Reshaping a nanobody against a Bacteroidota RNA-binding protein

The target is an RNA-binding protein from Bacteroidota, or possibly one domain of it: MRRSNTQKLSEVLKDYIEENKLHKKLTEVDLIASWEKVVGRTIARYTESLRINNGTLFVKTRSPALRSELVMMKEQLKNRLNEQAGEAIVKEIVFR

The starting binder is this nanobody: EVQLVESGGGLVQAGGSLRLSCVASGIDISDHDIAWYRQPPGNERDWVATIFDDNTFYADSVKGRFTVSRDNAKNTLYLQMNSLEPEDTATYYCWDFEKDIWGQGTLVTVSS

The predicted pose of the binder on its target:
């Protein structure tokens, strides 16, 4: 149970990193599931990648026409994704 | 051949209501995301409303006044337009993004 001072600090940092890494993965999975729930299965199928970094959601689609339409509803998409997450994770959306 | 056919347009006084229909053929609208757009006279085509599965999205200018819905059995998309204003005057089109197909449009004229 007891750890040396140096070993305890190393173990605490490792445990913290593991917990934050797991939390980040769960948040990403929830965001991906929320995207499909918000935009439906067809739009999700046309979504090539979905990544979030520092509150910015990067959405890549394979259809320029779809991208143009999604841009028009950007604020509604942001609000609904944050409602699904239960917190304001998405601060901005970039379509490419 | 895939076709979208709009109907229900006409002349209505401000404050009135209209329901537009978009009948699809050659596709099953339950498998497609179809949007309503409008083109005011002398202007570019503007997005109005979209339905993704059961989720609806609206342009700010029509939010609370317009409702998009669909009847899968009739293969038809609807746009219920209430509290119409003269600025709602436009030709209304439905659009399927997957096929990149537009209907021929239906003219709505709102008089003051």
């Amino acid at each position: 149970m007891r750890r040396s001072n140096t070993q305890k600090l190393s173990e605490v940092l490792k445990d913290y990193i593991e917990e934050n890494k797991l939390h980040k993965k769960l948040t990403e999975v929830d965001l991906i599931a929320s995207w499909e729930k918000v935009v439906g299965r067809t739009i999700a199928r046309y979504t090539e990648s979905l990544r979030i970094n520092n509150g910015t959601l990067f959405v890549k689609t394979r259809s320029p026409a779809l991208r143009s339409e999604l841009v028009m509803m950007k604020e509604q998409l942001k609000n609904r994704l944050n409602e699904q997450a239960g917190e304001a994770i998405v601060k901005e959306i970039v379509f490419r | 051949e895939v076709q979208l056919v709009e109907s229900g347009g006409g002349l209505v006084q401000a404050g009135g209501s209209l329901r537009l229909s978009c009948v699809a053929s050659g596709i099953d609208i339950s498998d497609h995301d179809i949007a309503w757009y409008r083109q005011p006279p002398g202007n570019e085509r503007d997005w109005v409303a979209t339905i993704f599965d059961d989720n609806t999205f609206y342009a700010d200018s029509v939010k609370g006044r317009f409702t998009v819905s669909r009847d899968n059995a009739k293969n038809t998309l609807y746009l219920q337009m209430n509290s119409l204003e003269p600025e709602d005057t436009a030709t209304y089109y439905c659009w399927d993004f997957e096929k990149d197909i537009w209907g021929q449009g239906t003219l709505v004229t709102v008089s003051s």

Both chains are numbered sequentially, without antibody-specific numbering. Every structure and effect here is computed, and none rests on a binding measurement.

The nanobody sits on a mostly helical surface. Its CDR2 residues F52 and F57 cover hydrophobic side chains, including target V38, I43 and M73, while its framework Y37 and W47 lean on target M72. From CDR3, F97 rests against target Y46 and L66, and E98 pairs with target R45. Each round makes substitutions in the binder's parent sequence, meaning the best design so far.

Round 1. Problem: F52 in CDR2 lies against target V39, I43, L70 and M73. What does F52D do? Solution: It is predicted to diminish binding, so the parent stays. The nanobody docks differently, with D52 forming a salt bridge to target R96. A negative charge probably suits the original hydrophobic patch poorly.

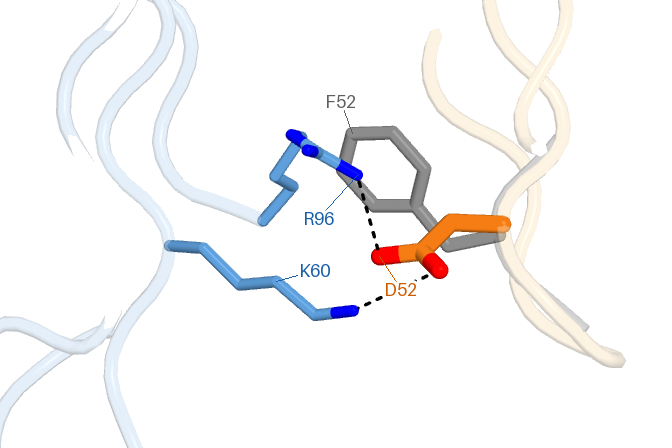
F52D near target K60 and R96, with the parent overlaid on the variant's pose; close-ups show old side chains gray, new ones orange and target residues blue. Dashes in these pictures mark polar contacts in a single prediction; the description keeps to bonds found in a majority of the models.

Round 2. Problem: N55 in CDR2 hydrogen-bonds to the backbone of target K37 and V38. How does N55R fare? Solution: Predicted binding is weaker, and the substitution is dropped. In an altered pose, R55 lies near the like charge of target R67. Arginine may be too long and too positive to replace a compact amide here.

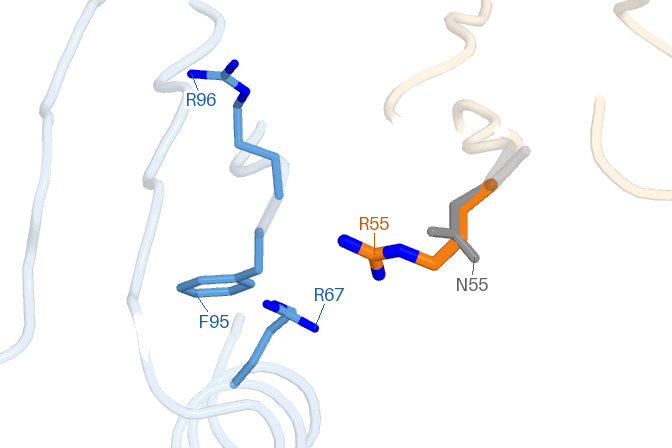
N55R with target R67, F95 and R96, the two models overlaid.

Round 3. Problem: D31 in CDR1 grazes target T42. In CDR2, F57 nestles among target V38, M73, Q76, L77 and R80, and the Y58 backbone bonds to target Q76. What follows from D31I, F57Y and Y58Q? Solution: A predicted loss leaves the parent in place. The binder shifts, Y57 meets target V94, and the other two lack steady contacts. The original pocket may resist a hydroxyl, though no substitution is tested alone.

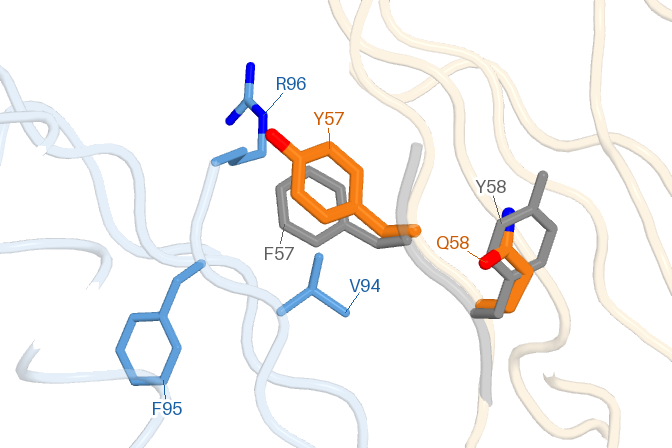
F57Y and Y58Q with target V94, F95 and R96, the two models overlaid.

Round 4. Problem: I29 in CDR1 has no lasting target contact, F52 covers its hydrophobic patch, and the backbone of T56 in CDR2 bonds to target R80. What about I29L, F52N and T56I? Solution: The trio is predicted to boost binding and becomes the parent. N52 rests on target G40 and T42, hydrogen-bonding to the R41 and T42 backbone and the T42 side chain. I56 keeps the backbone bond, and L29 makes no steady contact. The neutral amide's bonds plausibly repay the lost ring, but the credit belongs to the set.

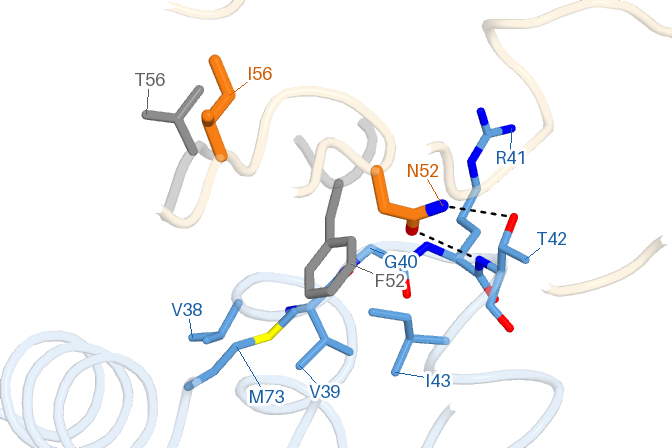
F52N and T56I beside target V38 through I43 and M73.

Round 5. Problem: D31 now pairs with target R41 and bonds to T42, N52 holds those same residues, and N55 engages target K37 through V39. What do D31E, N52D and N55G bring? Solution: They bring a large predicted loss and are discarded. The pose changes, E31 and G55 have no steady partners, and D52 again finds target R96. Aspartate cannot donate hydrogen bonds as asparagine does, which may contribute.

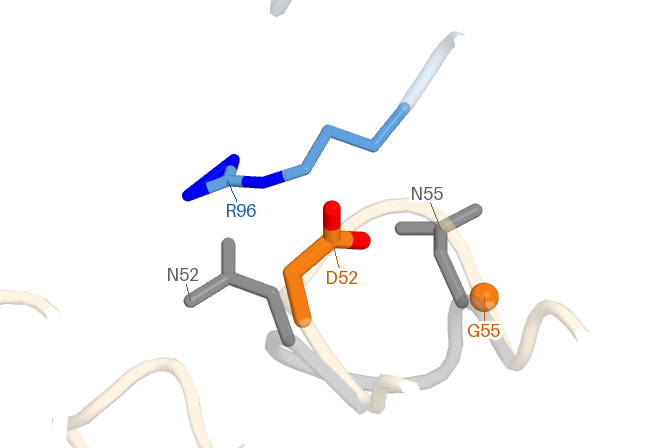
N52D and N55G with target R96, the two models overlaid.

Round 6. Problem: D28 in CDR1 has no stable target contact, while T50 in CDR2 bonds to target E69 and touches M73. How do D28T and T50R compare? Solution: Predicted binding is stronger, and both are carried forward. R50 forms a salt bridge with target E69, which also gains a hydrogen bond from binder W47. Binder N52 now bonds to the backbone of target V38 and V39. T28 remains uninvolved, so the charge pair is the likelier cause.

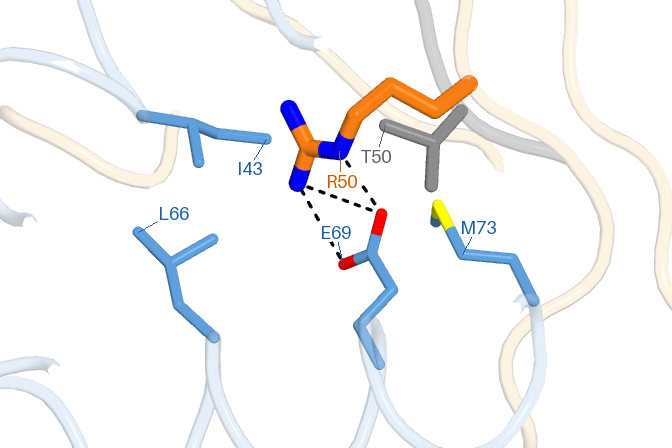
T50R among target I43, L66, E69 and M73.

Round 7. Problem: L29 has no steady partner, R50 pairs with target E69, and I56 brushes target Q76 and R80. What happens with the reversions L29I, R50T and I56T? Solution: They are predicted to impair binding greatly, and the parent stands. T56 bonds to target R80 through its backbone. T50 keeps a hydrogen bond to target E69, but binder Y37 and W47 lose theirs. Weakening this polar cluster probably accounts for part of the loss.

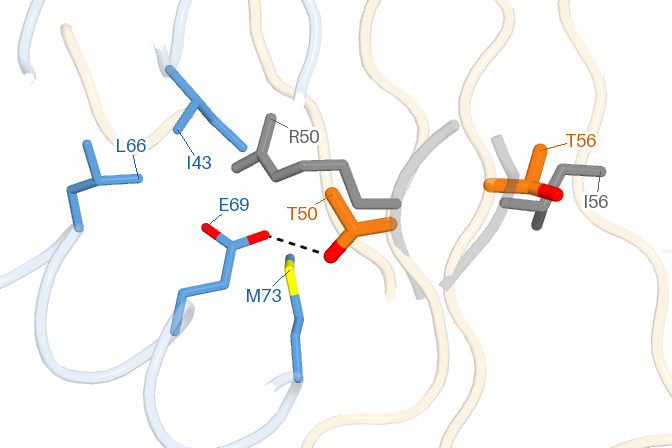
R50T and I56T, with target I43, L66, E69 and M73.

Round 8. Problem: R50 lies against target E69 in a salt bridge. What does R50T do alone? Solution: It is predicted to diminish binding, so arginine stays. T50 offers target E69 only a hydrogen bond, W47 lets go of that glutamate, and binder D33 sits near its like charge. Arginine likely both grips E69 and offsets this repulsion. The larger loss in round 7 suggests that L29, I56 or both also help.

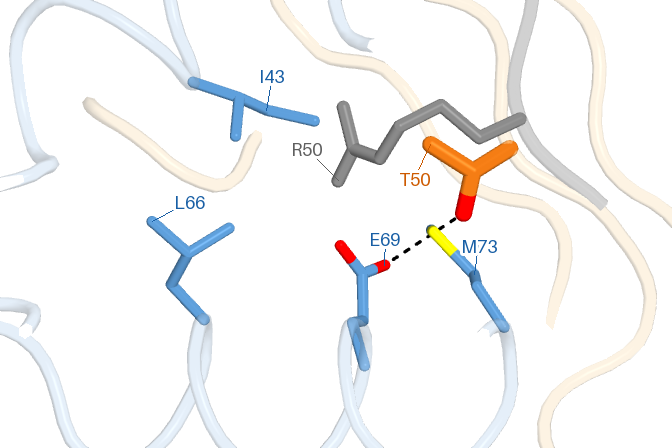
R50T among target I43, L66, E69 and M73.

Round 9. Problem: D53 in CDR2 skims target R41, and F57 fills the pocket of target V38, M73, Q76 and L77. What comes of D53F and F57Q? Solution: Predicted binding is far weaker, and neither is kept. The variant cannot be placed reliably, so its contacts are unknown. A polar glutamine may be a poor filling for that largely hydrophobic pocket.

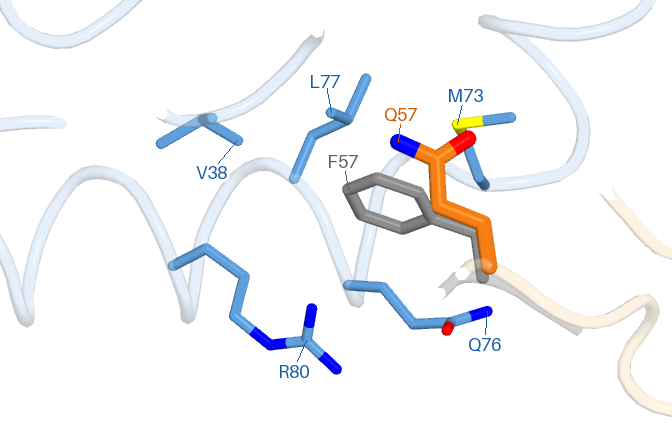
F57Q overlaid on the parent's pose, with target V38, M73, Q76, L77 and R80.

Round 10. Problem: D33 in CDR1 touches target T42, while K99 in CDR3 has no regular partner. How do D33L and K99Y fare? Solution: The pair gives a large predicted loss and is set aside. L33 reaches target I43 as well as T42, and Y99 finds no steady contact. Binder R50 loses its salt bridge, and N52 trades its bonds to target V38 and V39 for T42. The added packing seemingly disturbs more valuable polar contacts.

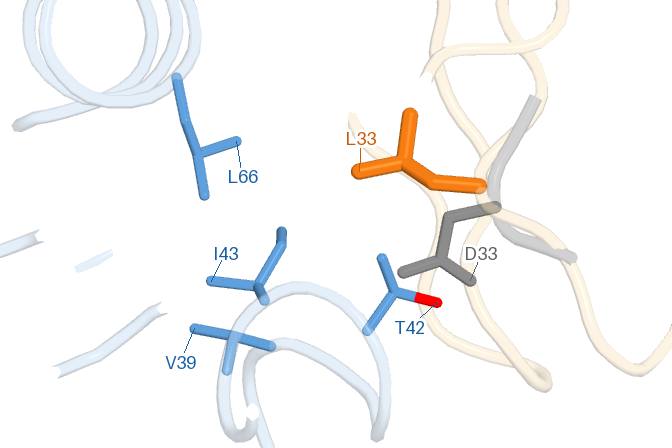
D33L beside target V39, T42, I43 and L66.

Round 11. Problem: N55 bonds to target R80 and the backbone of K37 and V38, while F97 sits among target T42, Y46, S63 and L66. What do N55K and F97Y do? Solution: They are predicted to impair binding severely, leaving the parent unchanged. Y97 adds a hydrogen bond to target S63, but K55 merely leans on target K37. The lost asparagine bonds, and a lysine placed beside another lysine, may outweigh that addition.

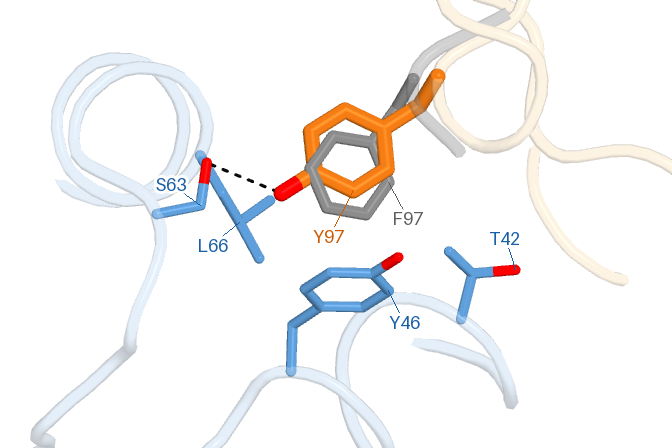
F97Y among target T42, Y46, S63 and L66.

Round 12. Problem: In CDR2, D54 touches target K37, I56 brushes target Q76 and R80, and the Y58 backbone bonds to Q76. What about D54R, I56L and Y58P? Solution: Predicted binding falls sharply, and all are dropped. L56 and P58 make backbone bonds to target R80 and Q76 respectively, while R54 loses touch. Repulsion from target K37 or strain from proline could matter, but the contacts hardly explain so large a loss.

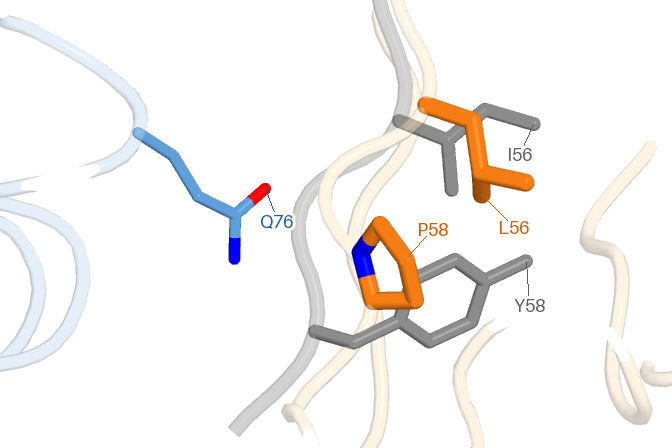
I56L and Y58P near target Q76.

Round 13. Problem: H32 in CDR1 makes no consistent target contact. What does H32D do? Solution: It is predicted to improve binding and joins the parent sequence. D32 only grazes target R41, while binder D33 and E98 gain hydrogen bonds to target T42. Attraction to the basic surface or a subtle loop adjustment may be responsible, though the direct contact explains little.

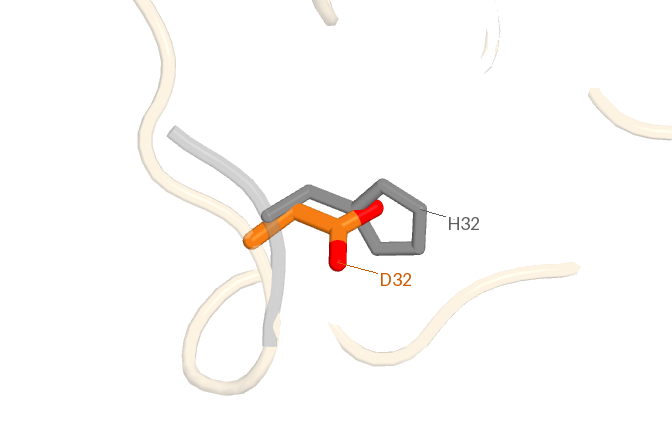
H32D, with no target residue near enough to draw.

Round 14. Problem: R50 and D54 form salt bridges with target E69 and K37 respectively, while K99 has no steady partner. What follows from R50T, D54E and K99Y? Solution: A large predicted loss rules them out. No dependable pose emerges. Losing arginine probably contributes, as round 8 suggests, but the roles of the other two are unresolved.

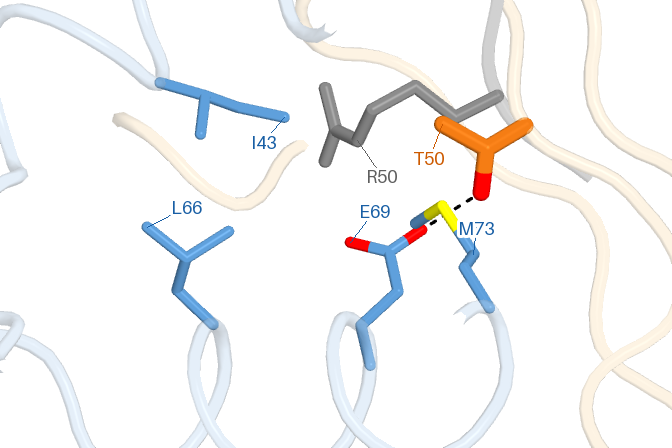
R50T with target I43, L66, E69 and M73.

Round 15. Problem: R50 pairs with target E69, D53 has no stable contact, and F57 occupies its pocket. How do R50G, D53N and F57L fare? Solution: They are predicted to diminish binding greatly, and the parent remains. The placement is too uncertain to read. Glycine removes the charge and leucine offers less surface than phenylalanine, so two anchors may weaken together.

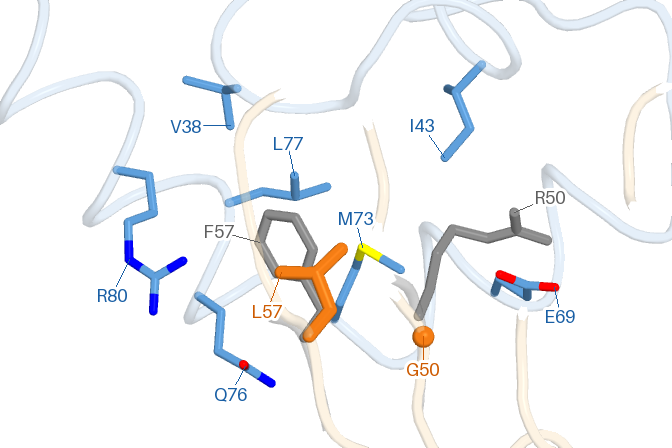
R50G and F57L overlaid on the parent's pose, with target V38, E69, M73 and L77.

Round 16. Problem: R50 holds target E69, N55 bonds to target V38 and R80, and F97 lies against target Y46 and L66. What do R50K, N55R and F97W yield? Solution: Predicted binding is much weaker, so none is adopted. The model settles on no trustworthy arrangement. N55R is already unfavorable alone in round 2, so this result cannot show whether lysine or tryptophan would be tolerated.

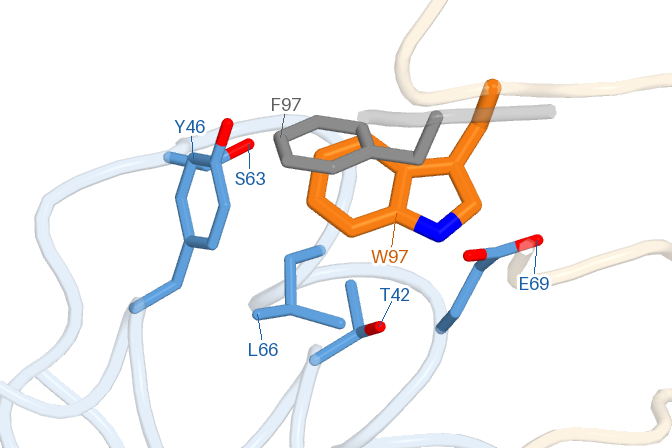
F97W with target T42, Y46, S63, L66 and E69.

Round 17. Problem: D53 lacks a steady partner, while F57 and F97 fill their pockets around target M73 and L66. What happens with D53E, F57M and F97Y? Solution: The set is predicted to impair binding heavily and is discarded. Its docking is uncertain. Flexible methionine and a more polar ring may loosen both hydrophobic anchors.

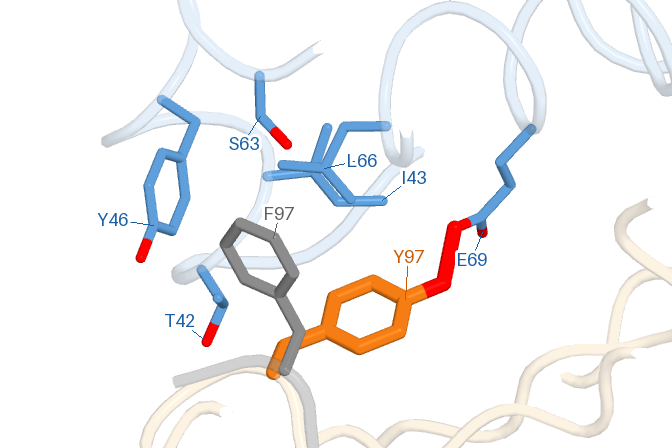
F97Y with target T42, I43, Y46, S63, L66 and E69.

Round 18. Problem: R50 pairs with target E69, and F97 touches target T42, Y46, S63 and L66. What comes of R50N and F97Y? Solution: The result is a large predicted loss, and the parent is retained. No reliable pose is found. Neutral asparagine cannot make the salt bridge, a plausible cause, although tyrosine may share the blame.

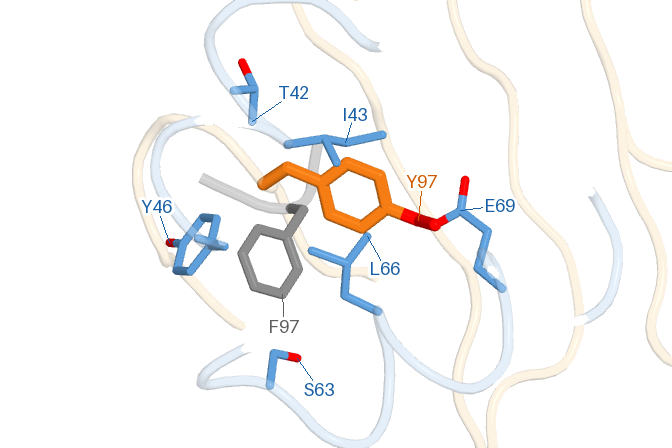
F97Y with target T42, I43, Y46, S63, L66 and E69.

The best design overall comes from round 13 and carries D28T, I29L, H32D, T50R, F52N and T56I. Its interface is confidently modelled, and its predicted binding is far stronger than that of the start.

Its sequence is: EVQLVESGGGLVQAGGSLRLSCVASGITLSDDDIAWYRQPPGNERDWVARINDDNIFYADSVKGRFTVSRDNAKNTLYLQMNSLEPEDTATYYCWDFEKDIWGQGTLVTVSS

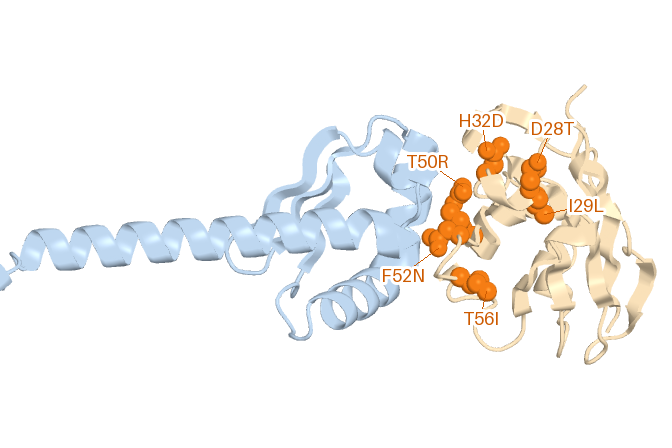
The final complex, with the target pale blue, the binder pale orange and side chains that differ from the start as orange spheres.

What does this target want from a binder? The predictions favor arginine at binder position 50, pairing with target E69 alongside hydrogen bonds from binder Y37 and W47. They favor neutral amides at 52 and 55 to engage the target backbone at V38 and V39. Acidic side chains suit the basic rim, with D54 at target K37, E98 at target R45 and D32 near target R41. Phenylalanine is the best-supported choice at 57, against target V38, M73 and L77, and at 97, against target Y46 and L66, although replacements at both are tested only in combinations.

The predictions argue against aspartate at 52, long positive side chains at 55, short neutral ones at 50, and extra hydrophobic packing that costs the surrounding polar contacts.